Engineer: The site on this RloB-like protein mixes greasy side chains, charged groups and the backbone of a strand. A binder has to cover that surface while compensating the polar groups it strips of water. I have a 68-residue minibinder and edits to its sequence to consider.

The target is: MQFIKIKKGQIWCVYDKDSFPPEHFNGVEQRADNLNKENPELQYHTAWSNECIEFWFLLHFAYYTSNNHRTEYISFLNDKFSKLGIGKYQKNMKDIFKILMNNGNPKLAIRYAKRIIKNGQGKTPAEIAPGTKVYELVEELAKYLPEEIQNQFLEK

The starting binder is: MADVPGIRQILAAFRFDEATPEDRANRELEARYVAELAELVRDVDVDVAVRLSPDGRSPRVRRNIRPR

This is the structural model for those sequences.
Amino acid sequence: MQFIKIKKGQIWCVYDKDSFPPEHFNGVEQRADNLNKENPELQYHTAWSNECIEFWFLLHFAYYTSNNHRTEYISFLNDKFSKLGIGKYQKNMKDIFKILMNNGNPKLAIRYAKRIIKNGQGKTPAEIAPGTKVYELVEELAKYLPEEIQNQFLEK
Amino acid sequence: MADVPGIRQILAAFRFDEATPEDRANRELEARYVAELAELVRDVDVDVAVRLSPDGRSPRVRRNIRPR
Repeated sequence: MQFIKIKKGQIWCVYDKDSFPPEHFNGVEQRADNLNKENPELQYHTAWSNECIEFWFLLHFAYYTSNNHRTEYISFLNDKFSKLGIGKYQKNMKDIFKILMNNGNPKLAIRYAKRIIKNGQGKTPAEIAPGTKVYELVEELAKYLPEEIQNQFLEK
Repeated sequence: MADVPGIRQILAAFRFDEATPEDRANRELEARYVAELAELVRDVDVDVAVRLSPDGRSPRVRRNIRPR
């Protein structure tokens, strides 16, 4: 795996497990950790989702810990979207972040994802199934938002 | 005003192997979600990259640079 080189700052790697073999999925975090040791002015972060980013979306609506295929997560999202009157979930939807912010609970999503990661401490990313670290990216970006909007994401 | 740490790059959607149409749609979803996040922040110089090369050496880069 190859990253675009920069000299200083944060680099965020967003990716799903999908069809990656466990060693390939785990290898991204291992590579990032090694790059951080080699380059003290860089901060490589991994915002993975196991199995997929739809799990992160699902957490905006419920605490959920069953390891399922993405079709089950999509089915859950379809049900929630239909009940909210916003149509079916589609992978090509525009404004998915805004939809989740306005119709789900991003603050709870972050809390749920953190709990799952904490409960999986000591396991490889492939072994944390389901799980997501996308919340870390959302928390970091939320710091740049106006305080009123920021409060929808960050506990304080 | 407090200093705001810079995010320089968000790398979205890695594929090193051949992908099904479903896998490609999943990568595009990830990239789109990240692009939406980057659009919300005013002072972050963010470069969104999608790695589509099977060997990982030559990623296709899609820039989403926020206006100042």

Analyst: Every structure and binding effect here is a computed estimate, untested by experiment. Each design is compared with the baseline, the best binder so far, beginning with your starting sequence.

Engineer: So if I introduce arginine in place of Leu37, does binding go down?

Analyst: Yes, predicted binding drops. Leu37, on the binder's second helix, nestles against target Phe97, Leu137, Val138 and Leu141. The variant has no reliable pose, but burying a charge in that hydrophobic patch is probably costly. Leucine stays.

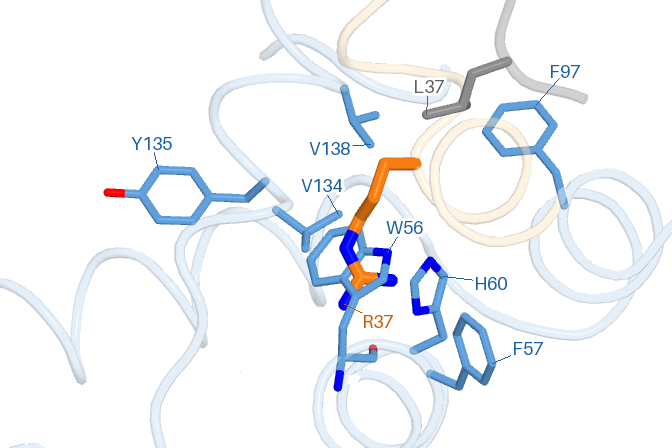
Arginine in place of Leu37, overlaid on the earlier pose near target Phe97 and Val138, with the old side chain gray, the new one orange and target residues blue. Throughout, dashed lines are the polar contacts of just the one model drawn; a bond that most other predictions lack is treated as absent in the text.

Engineer: Up, down or flat: binding with isoleucine in place of Phe16 and lysine in place of Ala25?

Analyst: Down, by prediction, so neither is kept. The binder's loop residue Phe16 touches target Phe20, and its helical Ala25 touches target Lys91. Two neighboring lysines might repel, but the new pose is uncertain and either edit could be responsible.

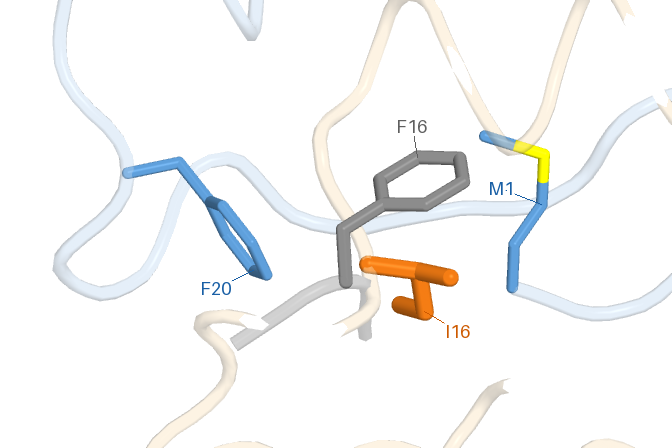
Isoleucine in place of Phe16, with target Met1 and Phe20.

Engineer: Does tyrosine in place of Glu36 weaken or strengthen the grip?

Analyst: It weakens the modeled grip. Glu36, on the binder's second helix, hydrogen-bonds to the backbone of target Asp95, Ile96 and Phe97, despite sharing the aspartate's charge. Tyrosine cannot be placed with confidence, but presumably fails to mimic that carboxylate. Glutamate stays.

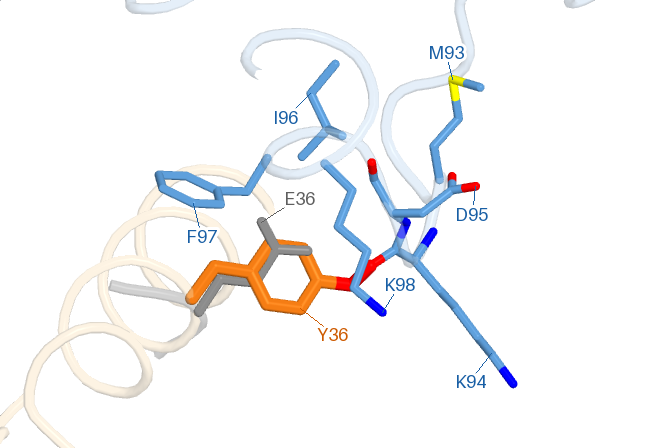
Tyrosine in place of Glu36, with target Asp95, Ile96 and Phe97.

Engineer: Were the binder to carry leucine in place of Asp23 and valine in place of Glu36, how would it fare?

Analyst: Far worse than the baseline, the prediction says, so both are dropped. Binder Asp23 has no consistent partner, while valine's side chain cannot make Glu36's hydrogen bonds. That loss is a plausible cause, though no dependable pose confirms it and the other edit may contribute.

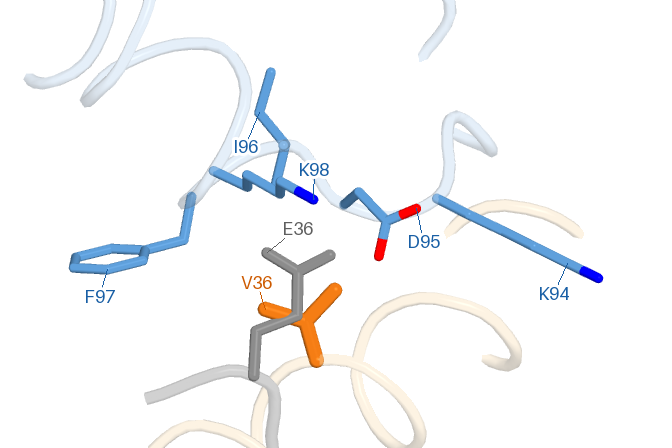
Valine in place of Glu36, overlaid on the earlier pose near target Asp95, Ile96 and Phe97.

Engineer: With tryptophan in place of both Arg8 and Leu29, does it bind less or more avidly?

Analyst: Less avidly, as computed. Binder Arg8 touches target Ile6 and pairs its backbone with Gln10, and binder Leu29 rests on target Ile53 and Phe57. The bulky rings may not fit, but their placement is unresolved. The baseline stands.

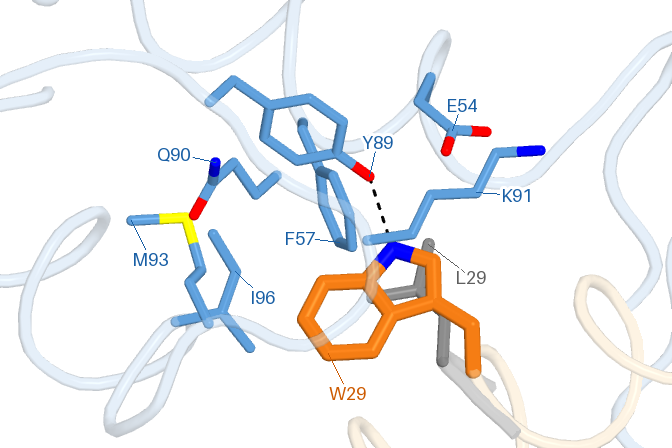
Tryptophan in place of Leu29, with target Phe57, Lys91 and Ile96.

Engineer: If I introduce aspartate in place of Arg32, does binding go down?

Analyst: Yes, it is predicted to drop. From the binder's second helix, Arg32 reaches a target loop, hydrogen-bonding to the Lys91 backbone and lying against Asn92. The variant's pose is unclear, but aspartate is short and cannot donate that bond, which may explain the loss. Arginine stays.

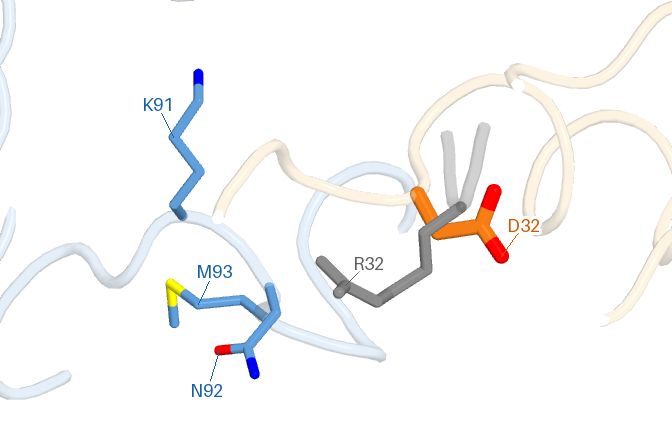
Aspartate in place of Arg32, with target Lys91, Asn92 and Met93.

Engineer: Up, down or flat with glycine in place of Leu11 and proline in place of Phe16?

Analyst: About flat, in the model. Binder Leu11 touches target Phe3, Ile11 and Cys13 and makes backbone bonds with Trp12 and Val14. Glycine only grazes target Met1, and proline keeps just a trace of the Phe20 contact. The binder shifts and its Ile7 and Ile10 gain packing, perhaps compensating. Neither edit is kept.

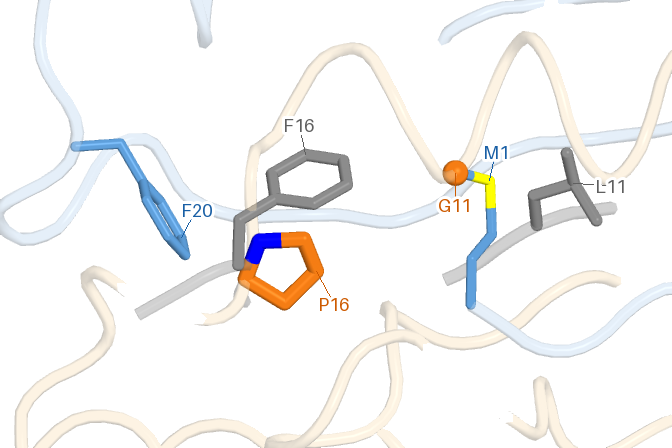
Glycine in place of Leu11 and proline in place of Phe16, with the old binder overlaid on the new pose near target Met1 and Phe20.

Engineer: Does phenylalanine in place of Pro5 weaken or strengthen the grip?

Analyst: Neither, the predicted grip is essentially unchanged. This loop proline only brushes target Gln10, and phenylalanine finds no lasting partner. The pose moves, trading contacts: binder Asp3 gains a salt bridge to target Lys5, while binder Glu36 loses its bond to target Asp95. Proline stays.

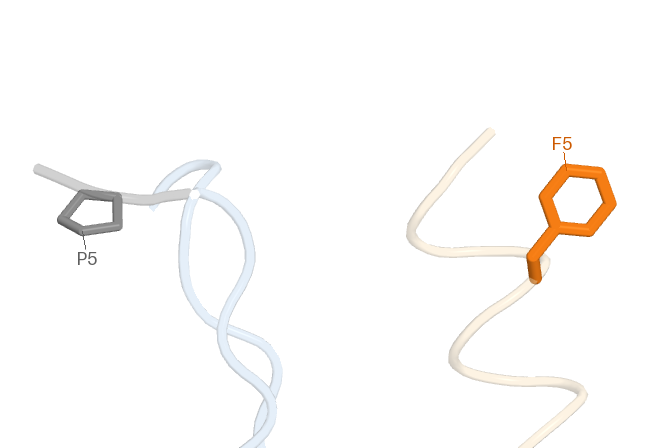
Phenylalanine in place of Pro5, with the old binder overlaid on the new pose and no target residue close enough to draw.

Engineer: Were the binder to carry valine in place of Arg63, how would it fare?

Analyst: Far better, by prediction, and this becomes the baseline. Arg63, on the binder's second strand, has no stable contact. Valine pairs its backbone with target Trp12 and touches Leu137. The pose shifts, bringing binder Tyr33 onto target Val138 and binder Val34 onto target Leu137. Valine favors strands and suits nonpolar surroundings, which probably helps this strand pair with the target's.

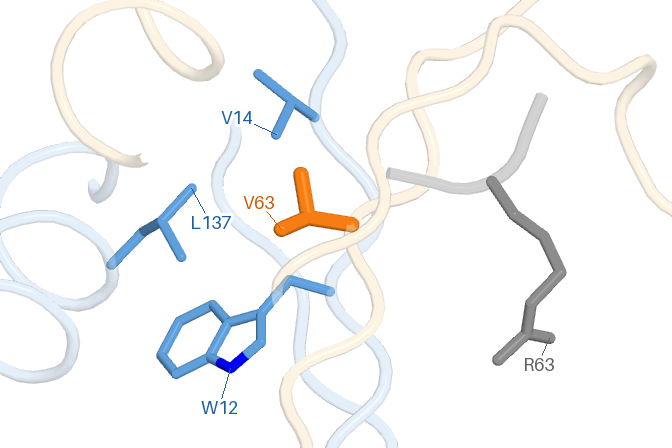
Valine in place of Arg63, with the old binder overlaid on the new pose near target Trp12, Val14 and Leu137.

Engineer: With threonine in place of Arg60, does it bind less or more avidly?

Analyst: About equally, as modeled. On the same binder strand, Arg60 leans on target Tyr15 but sits near the positive Arg31. Threonine only skims target Cys13, Val14 and Tyr15, so reduced repulsion may offset reduced packing. Arginine stays.

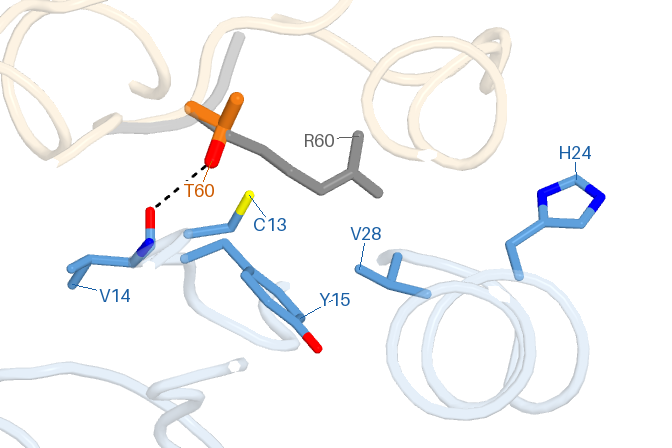
Threonine in place of Arg60, with target Cys13, Val14 and Tyr15.

Engineer: So if I introduce methionine in place of Arg62 and histidine in place of Val63, does binding go down?

Analyst: Yes, predicted binding drops sharply, and neither is kept. Methionine retains arginine's contact with target Ile11. Histidine retains the backbone bond to target Trp12 but loses Leu137, and the pose shifts. A polar ring may suit that spot poorly, though the two edits cannot be separated.

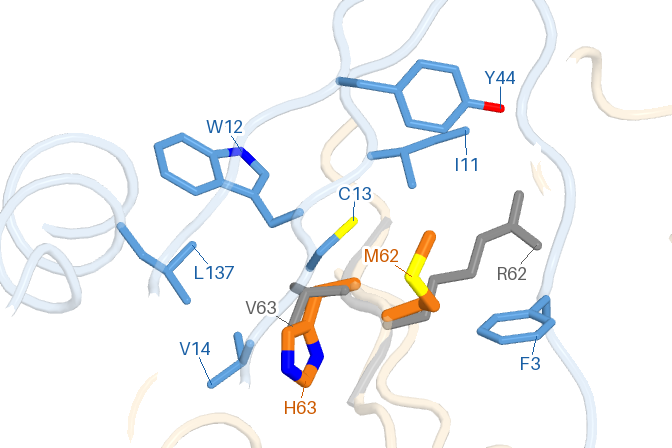
Histidine in place of Val63 and methionine in place of Arg62, with target Ile11, Trp12 and Leu137.

Engineer: Up, down or flat with isoleucine in place of Arg62?

Analyst: Up, in the prediction, making this the baseline. The side chain's contact moves from target Ile11 to Cys13, and binder Val4 and Ile7 now cover target Ile11. A branched hydrophobic residue seems to suit this strand, even though binder Arg27 loses its salt bridge to target Asp18.

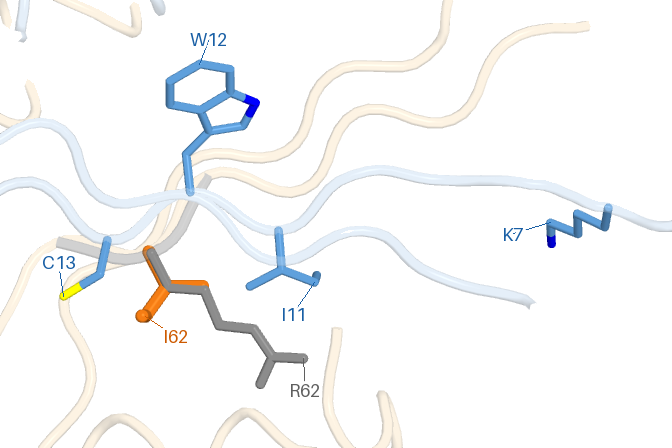
Isoleucine in place of Arg62, with target Ile11, Trp12 and Cys13.

Engineer: Do phenylalanine in place of Leu37 and leucine in place of Asn64 weaken or strengthen the grip?

Analyst: Neither, the computed grip is about the same. Phenylalanine keeps Leu37's target partners, Phe97, Val138, Leu141 and Leu145, and adds Ala142 and Phe153. Binder position 64 touches target Ile11 either way. Binder Ile7, Val34 and Val41 lose some packing, possibly canceling the gain. The baseline stands.

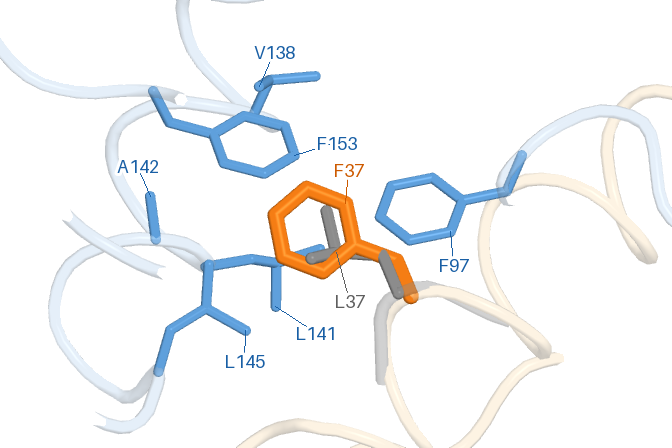
Phenylalanine in place of Leu37, with target Phe97, Leu141, Ala142 and Phe153.

Engineer: Were the binder to carry aspartate in place of Gln9 and isoleucine in place of Val44, how would it fare?

Analyst: It is expected to bind better, and both edits join the baseline. On the binder's first helix, aspartate keeps glutamine's backbone hydrogen bond to target Arg31 and trades packing against Leu35 for a salt bridge to that arginine. The loop isoleucine touches target Tyr144, as valine does. Charge pairing is a plausible reason, but neither edit appears alone.

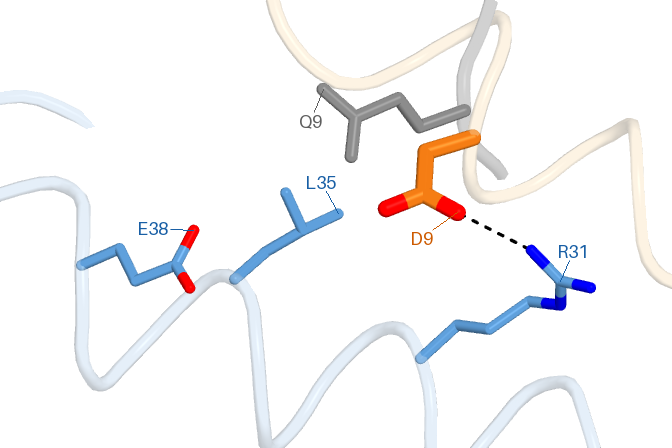
Aspartate in place of Gln9, with target Arg31, Leu35 and Glu38.

Engineer: With phenylalanine in place of Val34, does it bind less or more avidly?

Analyst: Less avidly, by prediction. This second-helix valine touches target Leu137, and the ring also reaches Val14, Val134 and Val138. However, binder Asp9 loses its salt bridge and binder Ile10 leaves target Cys13, suggesting that extra bulk here disturbs the fit elsewhere. Valine stays.

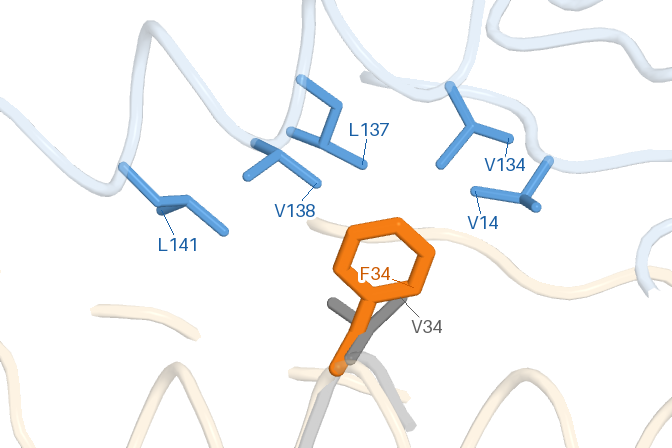
Phenylalanine in place of Val34, with target Val14, Val134, Leu137 and Val138.

Engineer: If I introduce alanine in place of Arg42 and glutamate in place of Asn64, does binding go down?

Analyst: Yes, modeled binding drops, so neither is kept. In the binder's loop, alanine preserves the backbone bond to target Tyr144 but loses arginine's contact with Pro146. Glutamate still touches target Ile11, putting a charge beside a nonpolar side chain. Either could account for the decline.

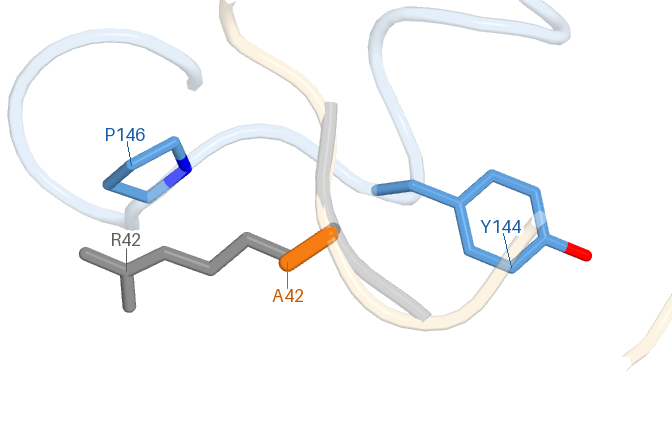
Alanine in place of Arg42, with target Tyr144 and Pro146.

Engineer: Up, down or flat with leucine in place of Asp17 and alanine in place of Val61?

Analyst: Down, as computed. The loop leucine still meets target Phe20 but gives up aspartate's hydrogen bond and packing with His24. The strand alanine keeps the backbone bond to target Val14 but no longer packs against it. Both losses may matter, and the baseline stands.

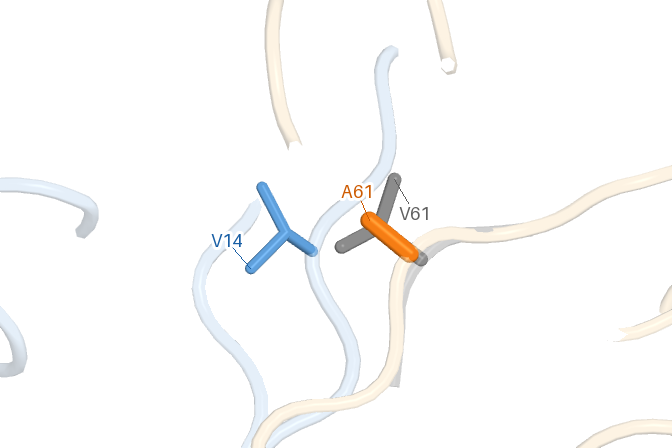
Alanine in place of Val61, with target Val14.

Engineer: Does phenylalanine in place of Val41 weaken or strengthen the grip?

Analyst: It greatly weakens the predicted grip, so valine stays. Both residues reach from the binder's loop to target Leu141, Tyr144 and Leu145. Elsewhere, some contacts form while binder Ile7, Ile10 and Asp17 lose others. Crowding is possible, but the contacts do not explain so large a drop.

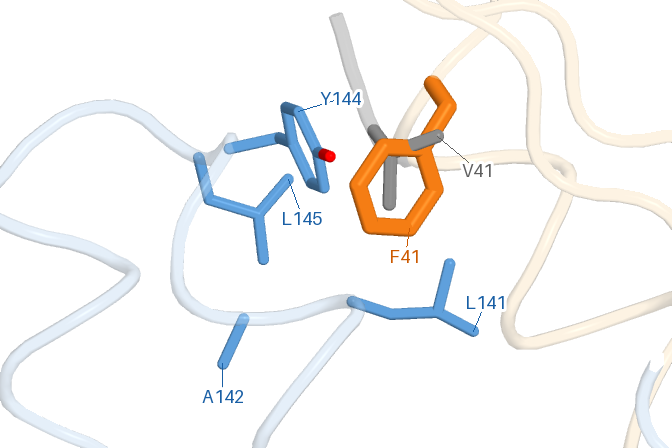
Phenylalanine in place of Val41, with target Leu141, Tyr144 and Leu145.

Engineer: Were the binder to carry tyrosine in place of Phe14, how would it fare?

Analyst: Worse than the baseline, in the model. Phe14, on the binder's first helix, sits against target Cys13, Tyr15 and Val28. Tyrosine leaves them for packing and a backbone hydrogen bond with target His24, and binder Asp9 loses its salt bridge. The hydroxyl probably suits the original nonpolar niche poorly. Phenylalanine stays.

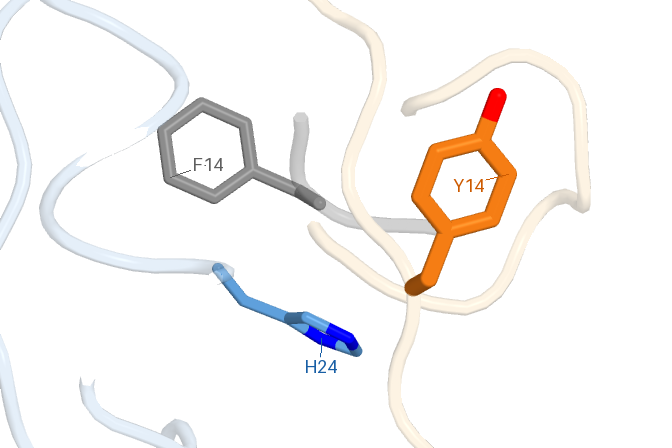
Tyrosine in place of Phe14, with the old binder overlaid on the new pose near target His24.

Engineer: Which design ranks best overall?

Analyst: The one with aspartate in place of Gln9, isoleucine in place of both Val44 and Arg62, and valine in place of Arg63. It is predicted to bind far better than the start, with a confidently modeled interface.

Its sequence is: MADVPGIRDILAAFRFDEATPEDRANRELEARYVAELAELVRDIDVDVAVRLSPDGRSPRVIVNIRPR

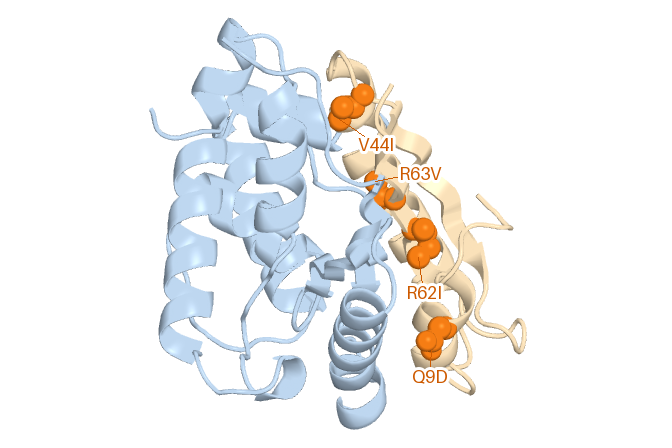
The whole final complex, with the target pale blue, the binder pale orange and side chains that differ from the start as orange spheres.

Engineer: What does this target want from a binder?

Analyst: The predictions favor a binder strand that pairs with the backbone of target Gln10, Trp12 and Val14, carrying branched hydrophobic residues at binder positions 61 to 63. They also favor modest aliphatic side chains at binder positions 34, 37 and 41, against the target helix around Leu137 and Leu141, and phenylalanine at binder position 14. Binder Tyr33 lies among target Trp56, Phe57 and Phe97, though no edit tests it.

Around that core, the favored designs match polar groups: binder Arg32 and Glu36 bond to the target backbone between Lys91 and Phe97. Binder Asp9 pairs with target Arg31 and binder Asp17 with target His24, although support for those two comes only from combined edits.

The predictions disfavor arginine at binder positions 37 and 63, tyrosine at 14, and replacements that give up the hydrogen bonds at 32 or 36. They also disfavor phenylalanine at 34 or 41, where valine ranks higher even though the ring touches at least as much of the target.